The target is 50S ribosomal protein L17.

Target sequence: MRHRVKKNLHFKGKDQAHRKSVVRSLVGSFFENGSLVTTNKRAFAIVGIIDRLIEVAKGPTTEYNKIRYITPEVFTEAASRAVMVIAPNYMDRHGGYTRITPLKYRMGDGALLVKLELV

Starting binder sequence: QYPGVTYKLRVEKDEKGENVGVLILYYRGRKRIFRYTVPGPDPDRMAEAMAQYYIAMFVEEVDNQ

Computed backbone of the complex, before any changes:
């Protein structure tokens, strides 16, 4: 019955593929560097993805399967880093692996820039 | 403000002494935890204002799946 029509206007065809590419790049960069400066909207969009991938990396399955599941969301190097370097530090935490810190509003469009970092 | 949302919010000090809002959201069977640095001088008020922004974005994200 009710439709959230606005998502269809944002994610038309080729724009959706571009958005997936942008998200992959942001998440990959985050795993490589442990932090990322981006817009608040982009940081918010990827926090859930980052938490999910860290949960996968912490899980009971083999390291091979963890990297296999994570690689489509990032690159192999970032996936390996998530499994081998990042996840072991968070075995005692139950979600909320990142922190968003407001920085400033960007000139021109007024987007809020934030720093997203591992806790 | 959003029907079907429940949340818990607290303000903690991190290891650097900065105020951090810890927001735990529940909506339509989905759980999300947000942690965000809260500027002073009124961290409880600011944390709540920031929480409302993140709640709105989370509701929109879940509803658009």
């Amino acid at each position: 019955m009710r439709h959230r029509v606005k998502k269809n206007l944002h994610f038309k065809g080729k724009d959706q593929a571009h958005r997936k590419s942008v998200v992959r790049s942001l998440v990959g960069s985050f795993f490589e560097n442990g932090s990322l400066v981006t817009t608040n909207k982009r940081a918010f969009a990827i926090v859930g993805i980052i938490d999910r991938l860290i949960e996968v990396a912490k899980g009971p399955t083999t390291e091979y399967n963890k990297i296999r599941y994570i690689t489509p969301e990032v690159f192999t190097e970032a996936a390996s880093r998530a499994v081998m370097v990042i996840a072991p530090n968070y075995m005692d935490r139950h979600g909320g692996y990142t922190r968003i810190t407001p920085l400033k509003y960007r000139m021109g469009d007024g987007a809020l820039l934030v720093k997203l970092e591992l806790v | 403000q959003y029907p079907g949302v429940t949340y818990k919010l607290r303000v903690e000090k991190d290891e650097k002494g900065e105020n951090v809002g810890v927001l735990i959201l529940y909506y339509r069977g989905r759980k999300r935890i947000f942690r965000y640095t809260v500027p002073g001088p009124d961290p409880d008020r600011m944390a709540e204002a920031m929480a409302q922004y993140y709640i709105a974005m989370f509701v929109e994200e879940v509803d658009n799946q």

All structures and binding effects described here come from computation, not from measurement.

Q: The starting binder serves as the first reference, the design to beat. It has no reliably modelled position on the target, so its contacts are unknown. What does Tyr54Leu, in its helix, do?

A: The variant underperforms in silico. It cannot be placed reliably either, so contacts do not explain the loss.

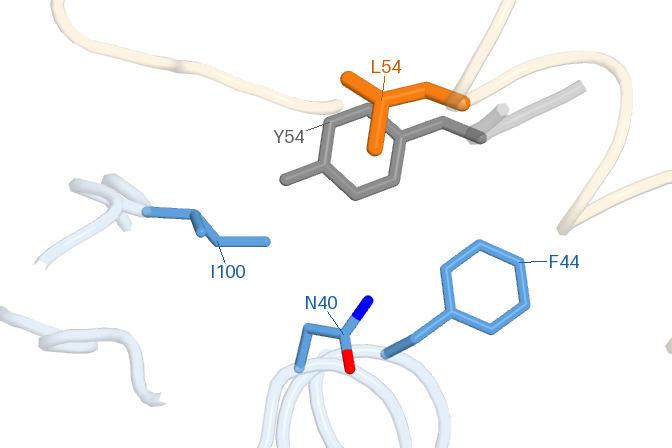
Binder substitution Tyr54Leu is shown with target Asn40, Phe44 and Ile100, with the old side chain gray, the new one orange and target residues blue. Throughout, dashed lines are the polar contacts of just the one model drawn; only those that persist from model to model count as bonds in the text.

Q: Arg32Ala + Phe58Tyr removes a charge from the binder's third strand and adds a hydroxyl to its helix. Neither original residue has known contacts. How does the pair compare?

A: It comes out behind in the prediction. Placement remains uncertain, and neither substitution can be singled out.

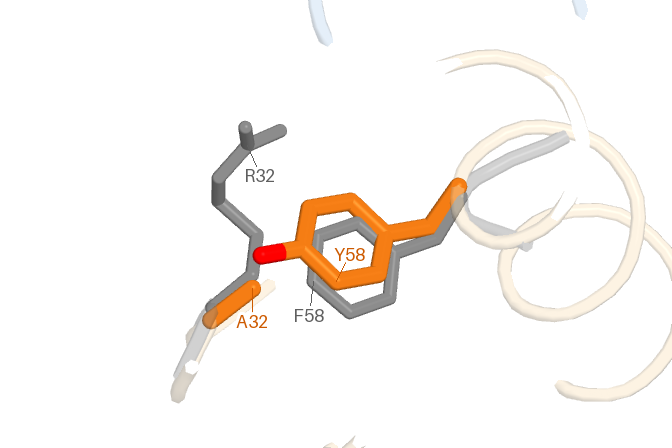
Arg32Ala + Phe58Tyr is shown with the old binder laid onto the new pose and no target residue close enough to draw.

Q: Met57Ile + Asn64Trp changes two binder helix residues whose partners are likewise unknown. Does predicted binding shift?

A: The variant is about level with the reference, which is kept. The branched isoleucine and large tryptophan leave the binding arrangement unresolved.

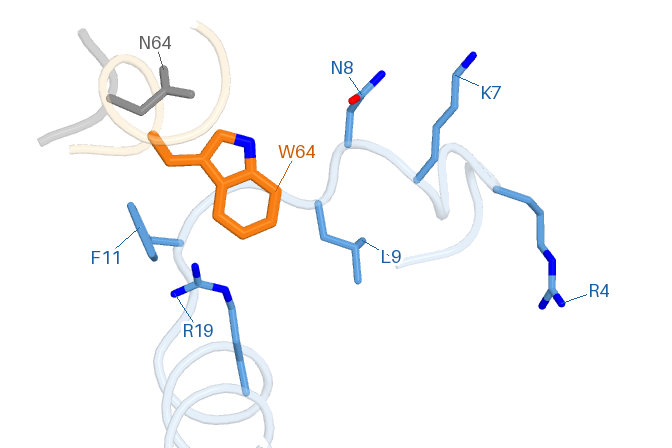
Asn64Trp is shown with target Arg4, Lys7, Asn8, Leu9, Phe11 and Arg19.

Q: Leu25Ile + Tyr53Thr alters the binder's second strand and helix, again with no contacts to go on. What happens?

A: This step outperforms the start in silico and becomes the reference. The binder now has a credible position on the target, although neither new residue makes lasting contact there. The benefit may be indirect, perhaps through the binder's own packing, and could come from either substitution.

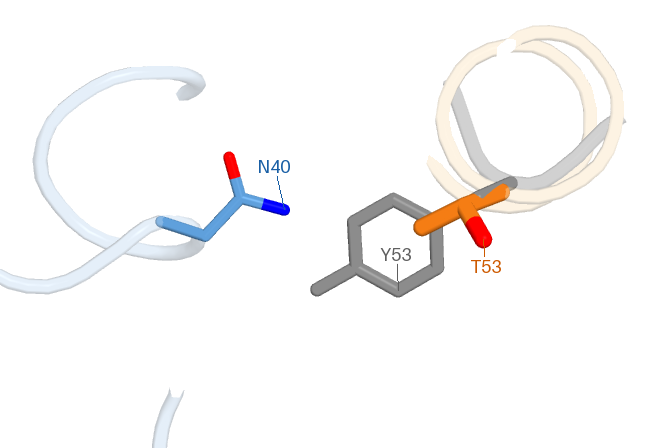
Tyr53Thr is shown with target Asn40.

Q: Binder Thr37, in the third strand, pairs its backbone with target Ile100 and both hydrogen-bonds to and rests against target Thr101. Binder Pro3, in a loop, has no regular partner. What follows from Pro3Leu + Thr37Asp?

A: The pair is predicted to diminish binding sharply, and the binder loses its defined position. Aspartate suits strands less well than threonine and may disturb the backbone pairing, though losing the proline could also matter.

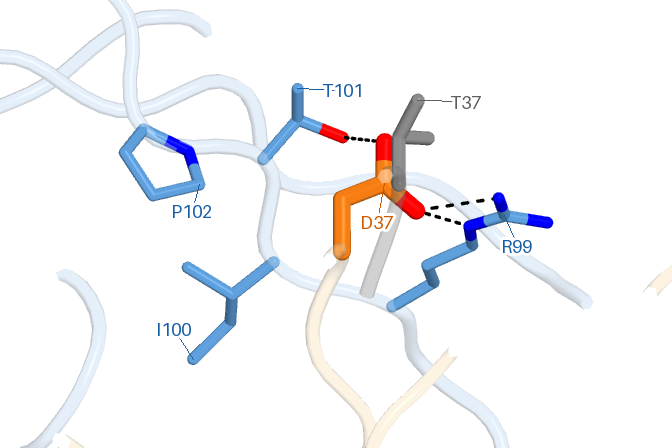
Thr37Asp is shown with target Arg99, Ile100, Thr101 and Pro102.

Q: In the binder's helix, Tyr54 hydrogen-bonds to target Asn40 and lies against both it and target Ile100, while Thr53 makes no lasting contact. How does Thr53Trp + Tyr54Phe fare?

A: The prediction is roughly a tie, and the reference stays. Binder Trp53 finds no steady partner, and Phe54 keeps target Ile100 but loses Asn40. This suggests that the ring matters more than its hydroxyl, unless the tryptophan masks a loss.

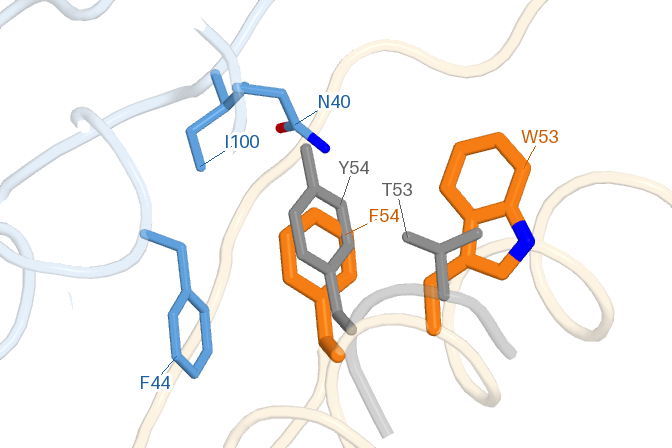
Thr53Trp + Tyr54Phe is shown with target Asn40, Phe44 and Ile100.

Q: Binder helix residues Met50 and Glu61 lean on target Pro102 and Phe44, respectively. What is the effect of Met50Leu + Glu61Thr?

A: In silico, the variant underperforms. Binder Leu50 loses the proline contact, although Thr61 still meets target Phe44 and binder Met57 now touches target Lys41. Leucine may lack methionine's reach, but this step does not isolate that effect.

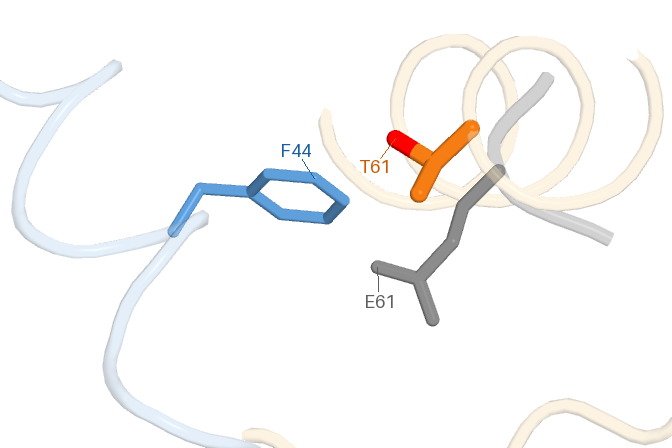
Glu61Thr is shown with target Phe44.

Q: Binder Ile33, in the third strand, sits against target loop residues Gly95 and Gly96, and binder Met50 against target Pro102. What does Ile33Val + Met50Leu do?

A: It comes out far behind in the prediction, with no dependable placement. Glycines leave the target backbone open to close packing, and the smaller valine may fill that space poorly. The shorter side chain at binder position 50 may add to the cost.

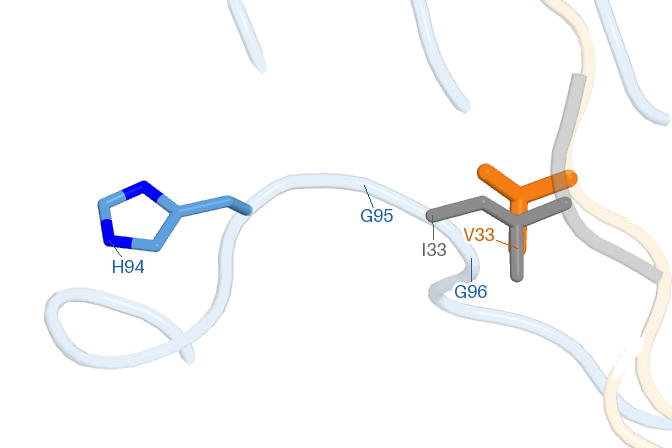
Ile33Val is shown with target His94, Gly95 and Gly96.

Q: Tyr54Thr keeps a hydroxyl but removes the binder ring that lies against target Asn40 and Ile100. How does it compare?

A: The substitution is predicted to diminish binding, and the complex becomes uncertain. Threonine is probably too short to take over tyrosine's contacts. Together with the leucine and phenylalanine variants, it points to a preference for an aromatic ring.

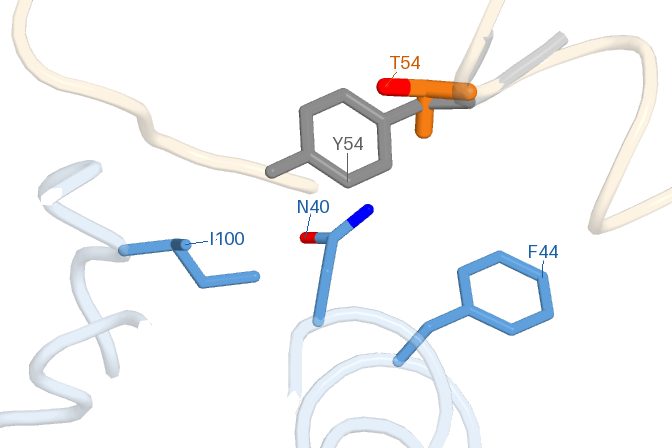
Tyr54Thr is shown with target Asn40, Phe44 and Ile100.

Q: Binder Arg32 touches Gly48 on the target's helical surface, and binder Met57 touches nearby target Phe44. What comes of Arg32Leu + Met57Ile?

A: The pair underperforms in silico and has no trustworthy placement. Both substitutions trade long, flexible side chains for shorter, branched ones, which may adapt less well to this surface.

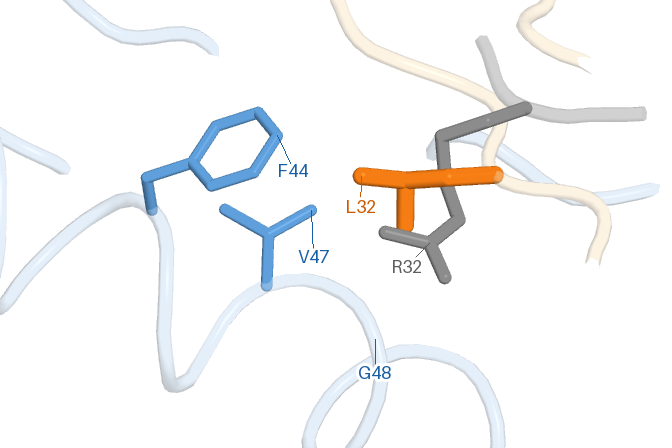
Arg32Leu is shown with target Phe44, Val47 and Gly48.

Q: In the binder's third strand, Arg35 lies against target Arg99, near the like charge of Arg93, and pairs its backbone with Ile100. Binder Tyr36 rests on that same isoleucine. What about Arg35Ala + Tyr36His?

A: The variant comes out behind in the prediction. Binder Ala35 keeps the backbone bond and the contact with target Arg99, but binder His36 only grazes target Ile100. Reduced hydrophobic packing may outweigh any relief of charge repulsion.

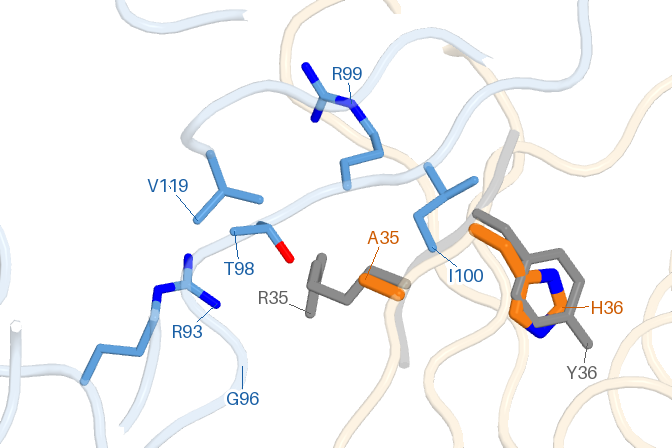
Arg35Ala + Tyr36His is shown with target Arg93, Gly96, Thr98, Arg99, Ile100 and Val119.

Q: Neither Pro3 in a binder loop nor Gln52 in its helix contacts the target consistently. Does Pro3Leu + Gln52Glu make a difference?

A: It underperforms heavily in silico, leaving the binder without a clear position. Direct contacts offer no explanation. Both pairs containing Pro3Leu fare badly, so the proline may support the fold, but neither isolates it.

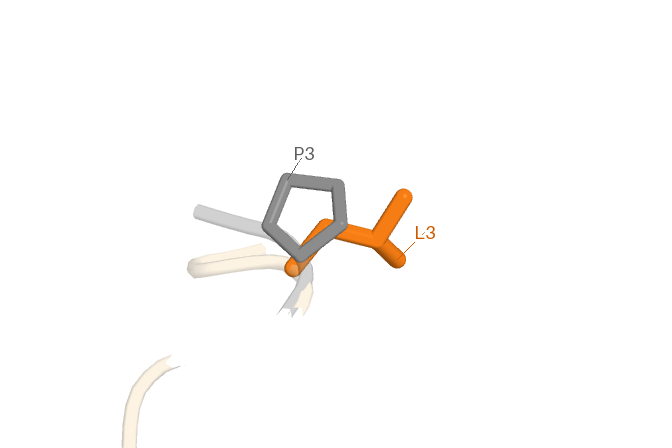
Pro3Leu is shown with the variant laid onto the earlier design's pose and no target residue close enough to draw.

Q: Binder Glu15, in a loop, just brushes target Arg99. Binder Arg35 lies against that arginine, close to target Arg93, with its backbone bonded to Ile100. How does Glu15Gln + Arg35Trp fare?

A: The pair is predicted to boost binding and becomes the reference. Binder Trp35 keeps the backbone pairing, covers target Arg93, Gly96 and Arg99, and hydrogen-bonds to the Gly96 backbone. Binder Gln15 has no steady partner. Target Arg99 gains salt bridges with binder Asp14 and Glu18 and a hydrogen bond with Thr37, while losing its packing with binder Val20. This polar network may explain the gain, which cannot be assigned to either substitution alone.

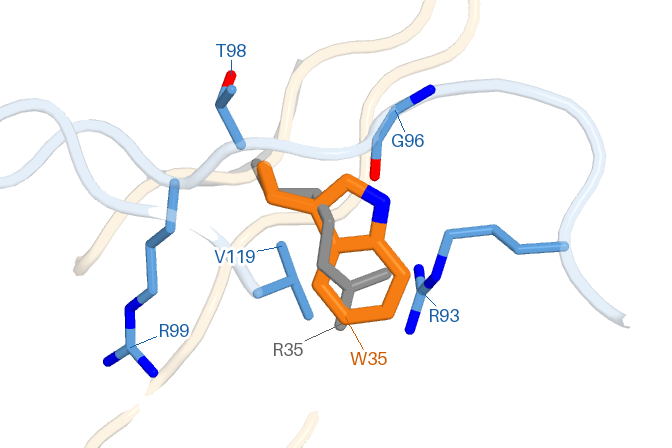
Arg35Trp is shown with target Arg93, Gly96, Thr98, Arg99 and Val119.

Q: Binder Arg32 now only skims target Phe44 and Gly48. What does reversing its charge with Arg32Glu do?

A: The variant falls far behind in the prediction and cannot be placed with confidence. Glutamate may be repelled by nearby target Asp51. The pairs containing alanine or leucine here also lose ground, consistent with a preference for a long, positive side chain.

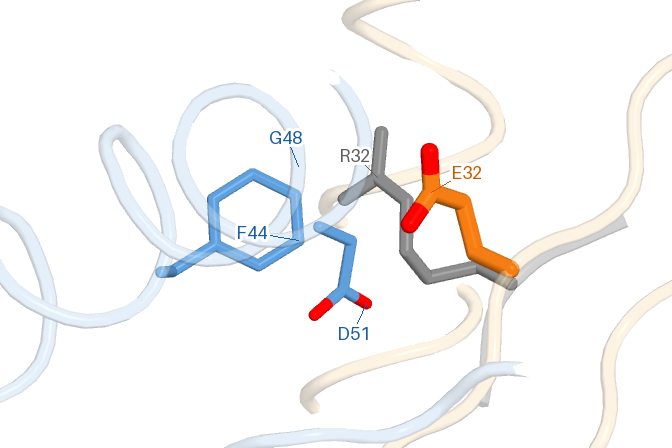
Arg32Glu is shown with target Phe44, Gly48 and Asp51.

Q: Binder Val20, in the second strand, makes only glancing contact with target Arg99. What follows from Val20Gln?

A: It is predicted to diminish binding greatly, and no reliable complex emerges. So faint a contact hardly explains this. Valine favors strands and may help hold the binder's sheet in shape.

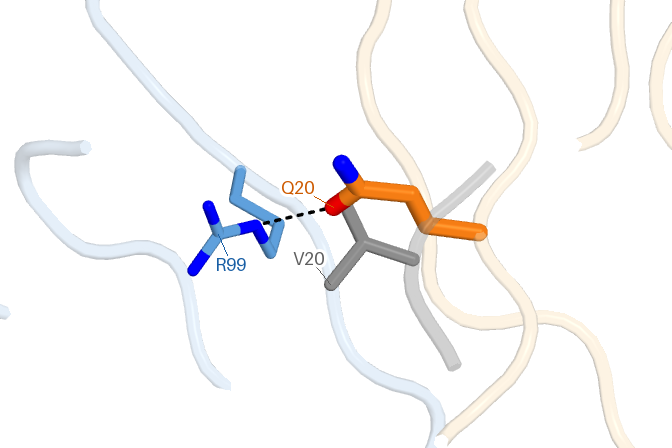
Val20Gln is shown with target Arg99.

Q: Binder Phe34, in the third strand, presses on target Phe44 and Val47, while binder Thr53 grazes target Asn40. How does Phe34Ala + Thr53Glu compare?

A: It outperforms the reference by a wide margin in silico and replaces it. Binder Ala34 retains only target Phe44, and binder Glu53 still just grazes target Asn40. Target Phe44 loses binder Glu61 but gains packing from binder Ile25 and Arg32, and the arginine also hydrogen-bonds to its backbone. Removing a bulky ring may let the target helix settle closer to the sheet, although the glutamate could contribute too.

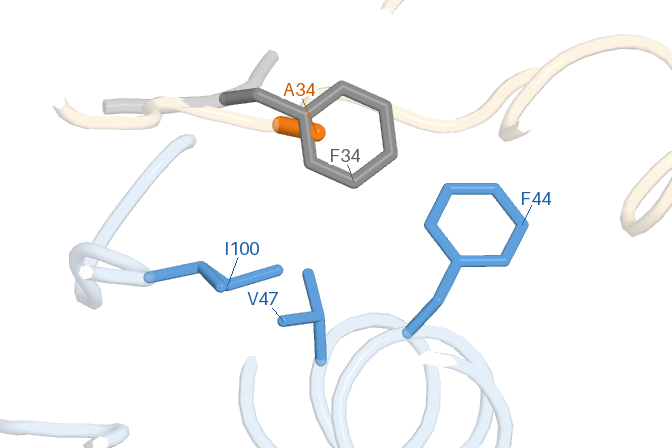
Phe34Ala is shown with target Phe44, Val47 and Ile100.

Q: Binder Trp35 now rests on target Arg93 and Gly96, with its backbone paired to Ile100. What happens with Trp35Arg?

A: Arginine comes out ahead in the prediction and is carried forward. It keeps the backbone bond and the contact with target Gly96, but again sits near the positive charge of target Arg93, so the contacts do not explain the gain. The result cautions against crediting tryptophan for the earlier paired step, although the surrounding design has since changed.

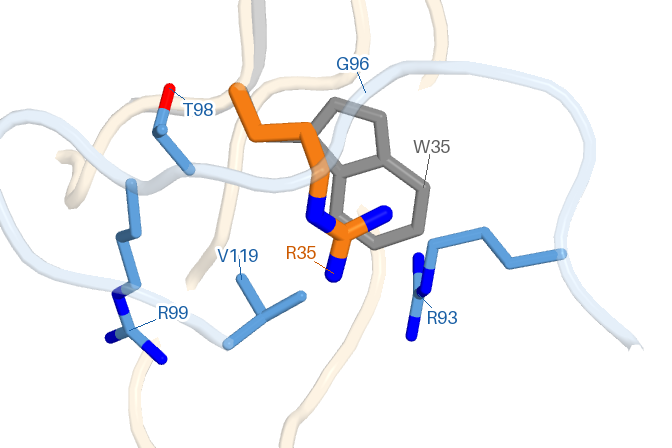
Trp35Arg is shown with target Arg93, Gly96, Thr98, Arg99 and Val119.

Q: Binder Tyr54 lies against target Asn40, Phe44 and Ile100 and hydrogen-bonds to the asparagine. Binder Asn19, in the second strand, has no regular partner. What does Asn19Asp + Tyr54Arg do?

A: In silico, it underperforms severely, and its placement becomes doubtful. A charge in place of a ring probably suits this largely hydrophobic patch poorly, though the aspartate may share the blame.

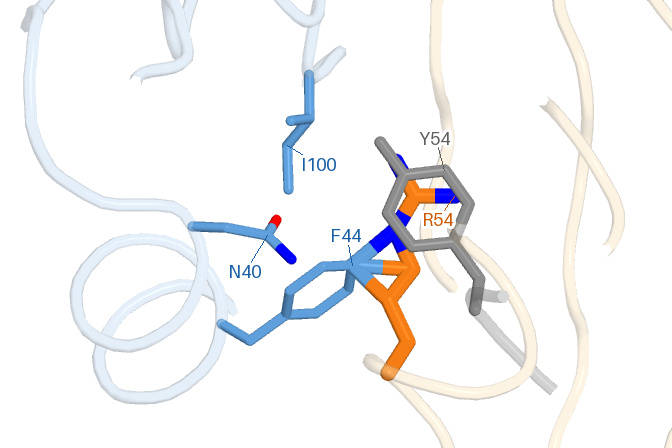
Tyr54Arg is shown with target Asn40, Phe44 and Ile100.

Q: Binder Tyr36 covers target Ile100, and binder Met57 stretches across target Asn40, Lys41 and Phe44. What is the effect of Tyr36Lys + Met57Gln?

A: The prediction puts this pair far behind, with no settled binding arrangement. Both substitutions bring more polar groups to hydrophobic contacts, a plausible cost that cannot be divided between them.

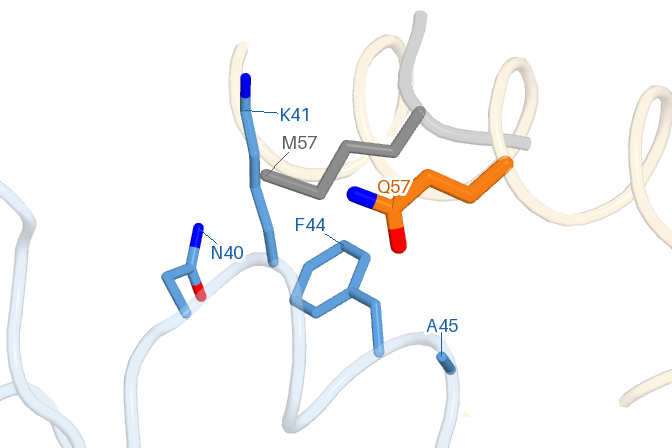
Met57Gln is shown with target Asn40, Lys41, Phe44 and Ala45.

The best design overall is the reference left by Trp35Arg. It differs from the start by Glu15Gln + Leu25Ile + Phe34Ala + Tyr53Glu, far outperforms it in silico, and has a confidently modelled interface.

Final binder sequence: QYPGVTYKLRVEKDQKGENVGVLIIYYRGRKRIARYTVPGPDPDRMAEAMAQEYIAMFVEEVDNQ

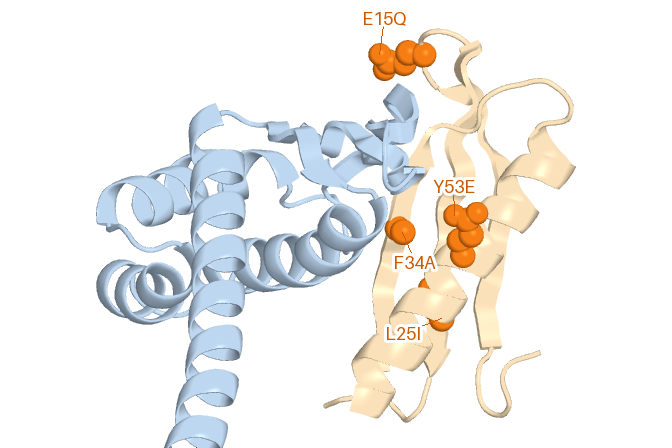
The whole final complex is shown with the target pale blue, the binder pale orange and the side chains that differ from the start as orange spheres.

Against this target, the predictions favor a binder strand that pairs its backbone with target Ile100 through binder positions 35 and 37. Along that strand, they favor isoleucine at 33 against target Gly95 and Gly96, tyrosine at 36 over target Ile100, and threonine at 37 for hydrogen bonds to target Arg99 and Thr101. At binder position 35, arginine is preferred to tryptophan in the final setting.

They also favor a close fit around target Phe44, formed by binder Ile25 and Phe58, a small residue at 34, a long, positive one at 32, an aromatic ring at 54 and a flexible, hydrophobic methionine at 57. Acidic side chains complement the target's basic ones in the model, with binder Asp14 and Glu18 meeting target Arg99 and binder Glu60 meeting target Lys41.

The clearest things to avoid in the binder, each predicted from single substitutions, are a negative charge at 32, glutamine at 20 and loss of the ring at 54. Paired substitutions argue more tentatively against aspartate at 37, shorter side chains at 33 and 50, more polar ones at 36 and 57, a bulky ring at 34 and replacement of Pro3.